The target is the regulatory subunit of acetolactate synthase 2 from Gammaproteobacteria, or possibly one domain of it. The site combines the edge of a β-sheet with a neighboring helix and nearby loops.

Target sequence: MQHTLNITTRNEASVVERLLQVTRYRGYQLAGLAMTPLTDRAGLQITLTVQSEKPITLLTSQLVKLYDVQQLELASADVAVLRA

Starting 72-residue minibinder: HFEEELVIQEGAIRIRAHVARRGNRVTASLEAVADGDFTEEALARHIELFARIEADLNAKYEALEAEVAAEQ

All structures and binding outcomes here are computed predictions, not measurements. Each design makes one change to the running best, initially the starting sequence, and is compared with it. Only changes that rank better are carried forward.

## Design 1: E31N

E31N, in the binder's third strand, ranks worse. Glu31 only grazes target Met35 and Thr36, and the variant cannot be placed reliably on the target, so the cause is unclear.

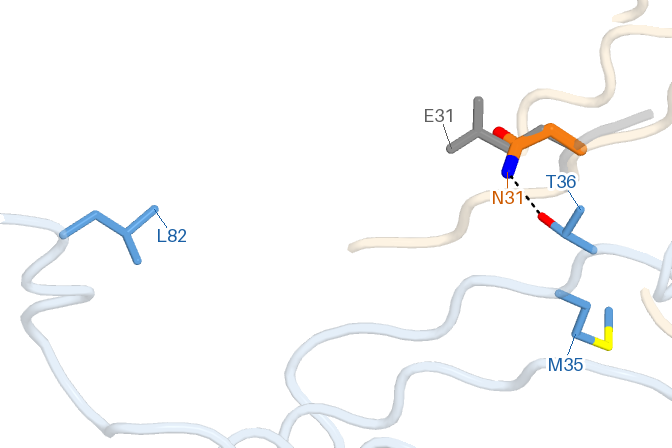
E31N near target Met35, Thr36 and Leu82, with the old side chain gray, the new one orange and target residues blue. These views use one predicted model apiece and draw its polar contacts as dashes; the description keeps to bonds found in a majority of the models.

## Design 2: A44L

With A44L, in its first helix, the binder is predicted to bind much more tightly. Ala44 makes no lasting contact, whereas leucine reaches target Glu17. Binder Leu43 gains target Leu33, and binder Ile47 trades target Ala13 and Glu17 for Met35. The larger side chain may settle the helix against this hydrophobic patch. This becomes the running best.

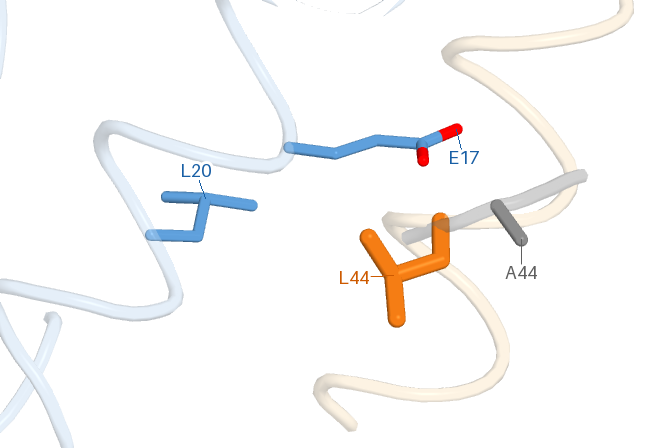
A44L beside target Glu17 and Leu20.

## Design 3: Y61F

Y61F, farther along the helix, ranks about the same. Without its hydroxyl, the ring no longer rests on target Arg41. Binder Asn58 loses its hydrogen bond to that arginine while binder Glu62 gains a salt bridge to it, perhaps compensating.

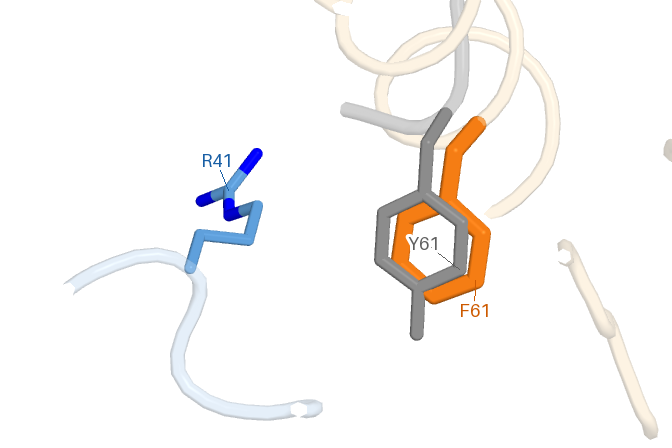
Y61F beside target Arg41.

## Design 4: N58L

The helix change N58L ranks far worse. Asparagine lies against target Arg41 and hydrogen-bonds to it; leucine instead meets target Met35, with the binder sitting differently. A nonpolar side chain here may favor a poorer arrangement.

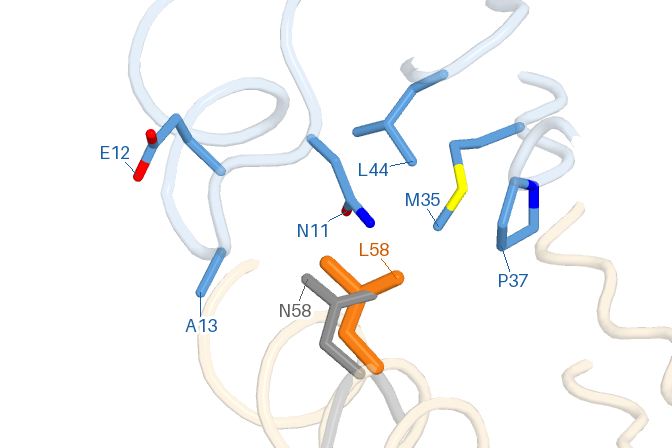
N58L with target Asn11, Glu12, Ala13, Met35, Pro37 and Leu44, the old binder overlaid on the new pose.

## Design 5: L43I

L43I, early in the helix, is predicted to bind more weakly. Both isomers touch target Leu20 and Leu33, but binder Ile47 loses target Met35 as binder Glu40 gains target Leu20. Branching closer to the backbone may disturb the surrounding fit.

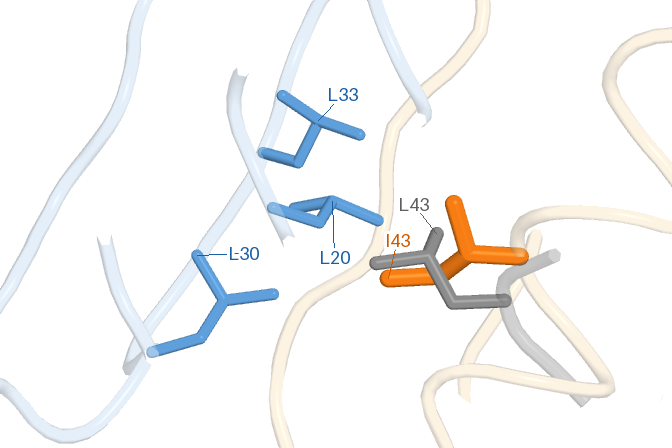
L43I among target Leu20, Leu30 and Leu33.

## Design 6: V33M

Predicted binding is essentially unchanged by V33M in the third strand. Either side chain only brushes target Leu33 and Ala34, so extra length seems to offer little. Target Arg41 exchanges its contact with binder Tyr61 for a salt bridge with binder Glu62.

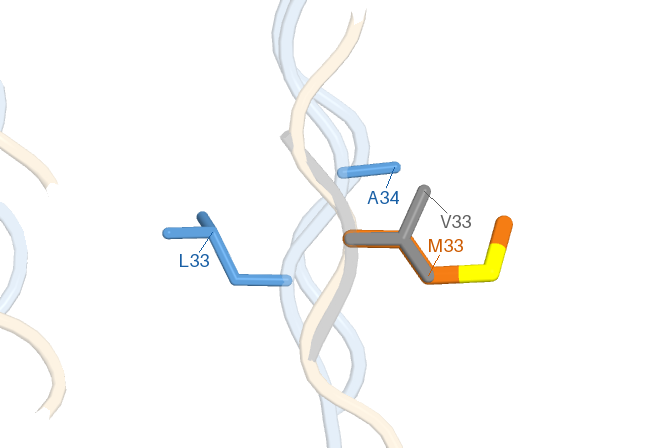
V33M near target Leu33 and Ala34.

## Design 7: A28Q

A28Q, in the same strand, ranks better. Glutamine, like alanine, hardly reaches target Arg41. Binder Glu62 gains a salt bridge to that arginine, but it also does so with Y61F and V33M, so the contacts do not explain the improvement. Gln28 joins Leu44 in the running best.

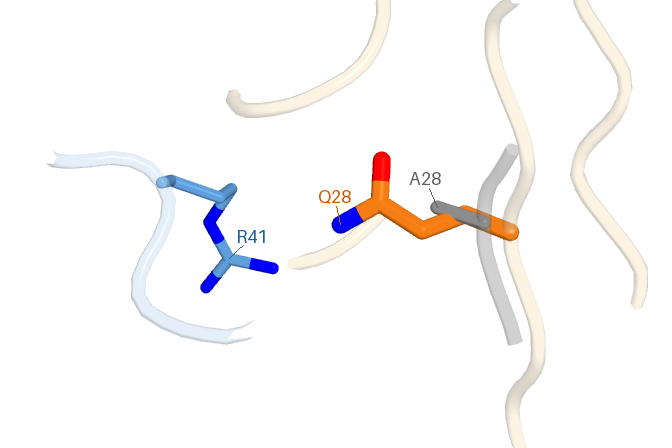
A28Q near target Arg41.

## Design 8: L43F

The binder carrying L43F in its helix is predicted to bind much more weakly. The ring keeps target Leu33 but leaves Leu20 for Met35, and binder Phe50 loses target Leu44. Phenylalanine probably fits poorly in a space that suits leucine's shape.

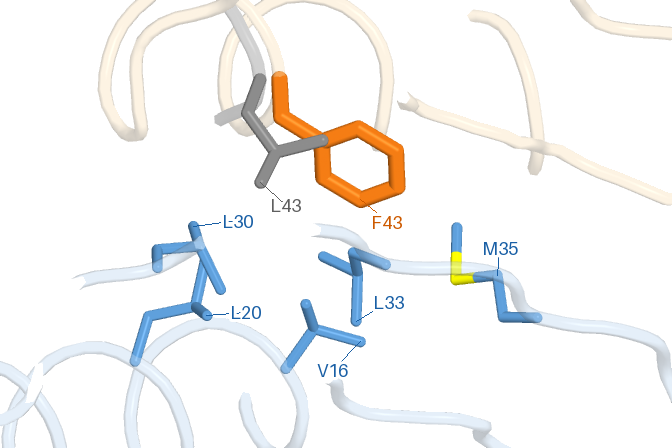
L43F among target Val16, Leu20, Leu30, Leu33 and Met35.

## Design 9: L30W

L30W, in the third strand, ranks far worse. Leucine sits against target Pro37 and makes a backbone hydrogen bond with target Thr36. Tryptophan spreads over target Met35, Thr36, Pro37 and Leu44, but that bond disappears, as does binder Glu62's salt bridge. Binder Phe50 loses target Pro37 and Leu44, suggesting that the indole crowds it out.

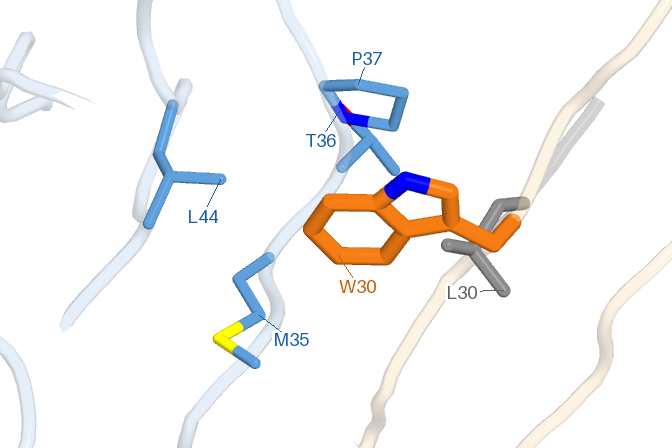
L30W with target Met35, Thr36, Pro37 and Leu44.

## Design 10: A32L

The strand variant A32L is predicted to bind more tightly. Both residues pair with the backbone of target Met35 and nestle against that residue, while binder Ile47 now regains target Ala13. Leucine plausibly fills this hydrophobic space more fully. The change enters the running best.

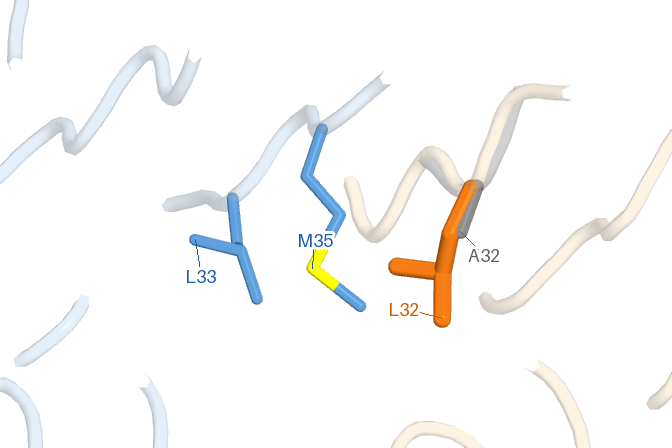
A32L beside target Leu33 and Met35.

## Design 11: G36F

G36F, in the loop between strand and helix, ranks worse. Glycine scarcely meets target Ala31, whereas phenylalanine forms a backbone hydrogen bond with it. That gain cannot explain the result; the loop may need glycine's conformational freedom.

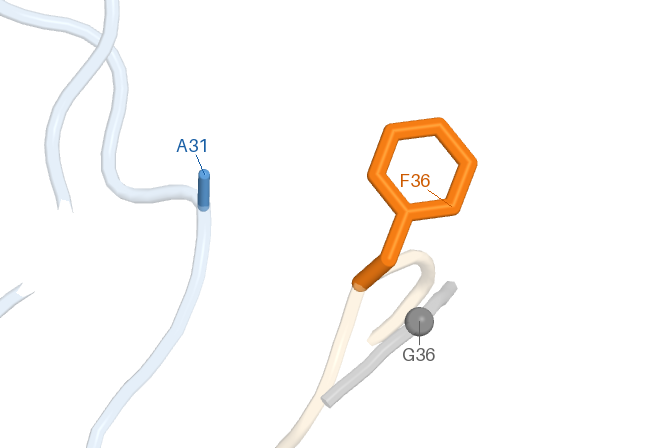
G36F beside target Ala31.

## Design 12: E54A

With E54A in the helix, the binder is predicted to bind more weakly. Alanine cannot keep glutamate's hydrogen bond to target Asn11. Binder Ile47 also loses target Ala13, and binder Phe50 loses target Leu44, so the polar link may help seat the helix.

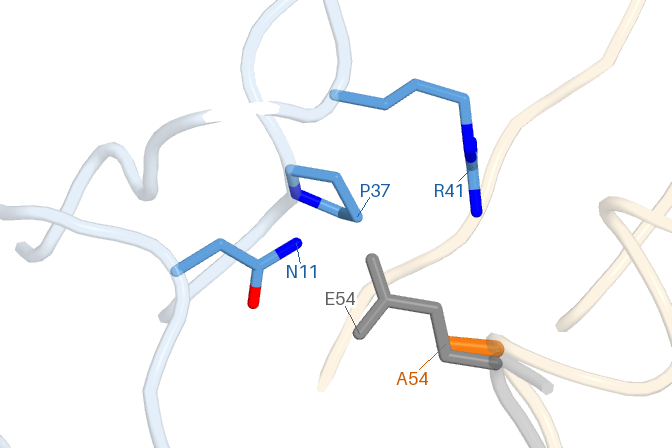
E54A with target Asn11, Pro37 and Arg41.

## Design 13: L43W

The helix change L43W ranks far worse. Leucine spans target Leu20 and Leu33, but the tryptophan complex is too uncertain for its contacts to be read. A shape mismatch would agree with the isoleucine and phenylalanine results.

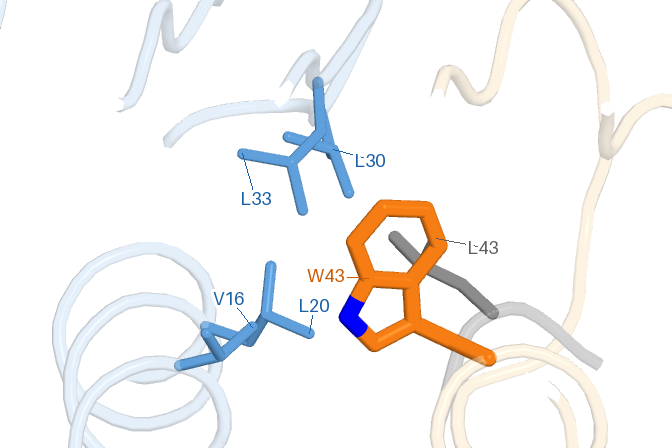
L43W with target Val16, Leu20, Leu30 and Leu33.

## Design 14: F38Q

F38Q, in the loop, is predicted to bind more weakly. Phenylalanine covers target Leu30, Ala31 and Gly32. Glutamine gives this up for a backbone hydrogen bond with target Arg24, and binder Leu43 loses target Leu33. New polar bonds apparently cannot repay the lost hydrophobic burial.

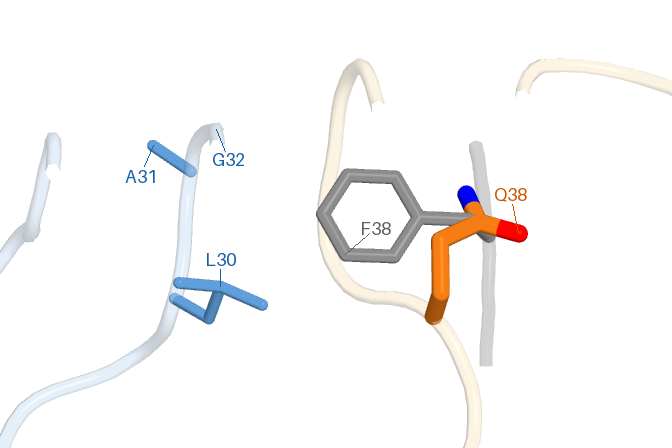
F38Q beside target Leu30, Ala31 and Gly32.

## Design 15: E54D

E54D, in the helix, ranks about level with the running best. Aspartate keeps the hydrogen bond to target Asn11, which may be why it is tolerated where alanine is not. It adds a salt bridge and a backbone hydrogen bond with target Arg41, which also gains binder Gln28 but loses Tyr61 and Glu62.

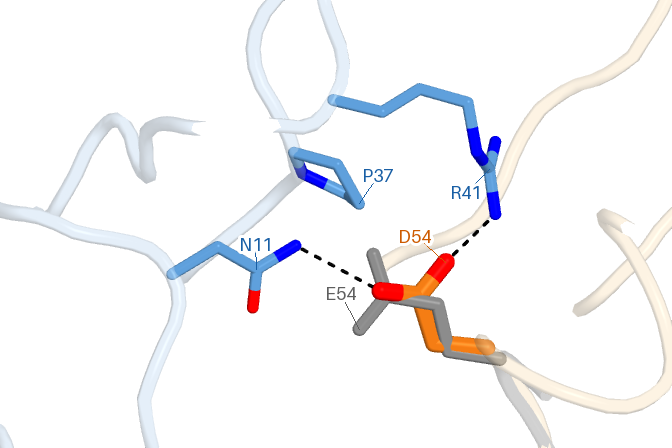
E54D with target Asn11, Pro37 and Arg41.

## Design 16: A34Y

A34Y, in the third strand, is predicted to bind much more weakly. Backbone pairing with target Leu33 survives, and the ring adds contacts with target Leu30, Gly32 and Leu33. However, binder Phe38 loses target Ala31 and Gly32, so the two rings probably compete for one surface.

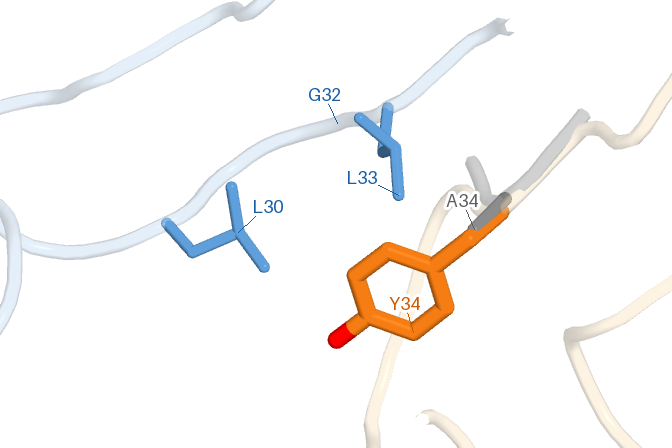
A34Y against target Leu30, Gly32 and Leu33.

## Design 17: E40Q

The ranking hardly moves with E40Q, near the start of the helix. Glutamate's packing and salt bridge with target Arg24 give way to a hydrogen bond, suggesting that a neutral polar partner is enough.

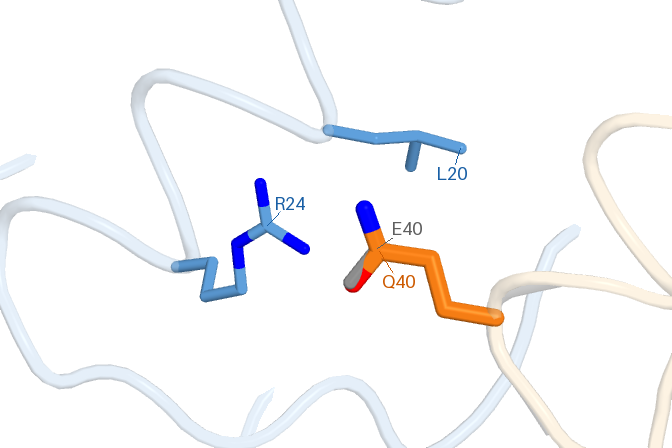
E40Q near target Leu20 and Arg24.

## The overall best and what the target wants

The best design combines A28Q, A32L and A44L. It ranks far better than the start, and its interface is predicted with confidence.

Final sequence: HFEEELVIQEGAIRIRAHVARRGNRVTQSLELVADGDFTEEALLRHIELFARIEADLNAKYEALEAEVAAEQ

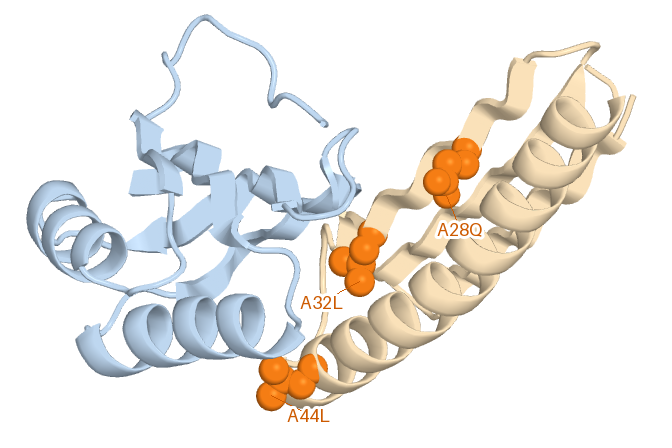
The final complex, with the target pale blue, the binder pale orange and the side chains changed from the start as orange spheres.

The predictions favor a binder strand that pairs with the target's sheet edge, with binder Leu30, Leu32 and Ala34 making backbone hydrogen bonds to target Thr36, Met35 and Leu33. Alongside it, binder Leu43, Ile47 and Phe50 cover the hydrophobic face, and Phe38 covers the stretch from target Leu30 to Gly32. Leucine is preferred to alanine at binder positions 32 and 44, and to every alternative tried at 43. Glutamine is favored at 28, for unclear reasons.

At the rim, the predictions favor polar binder residues: glutamate or glutamine at 40 for target Arg24, glutamate or aspartate at 54 for target Asn11, and asparagine over leucine at 58 beside target Arg41. They also favor keeping binder Glu31 and Gly36. The changes to avoid are those that strip away the ring at binder position 38 or the polar groups at 54 and 58, and those that put aromatic bulk at 30, 34 or 43, where a large ring appears to disrupt the packing already in place.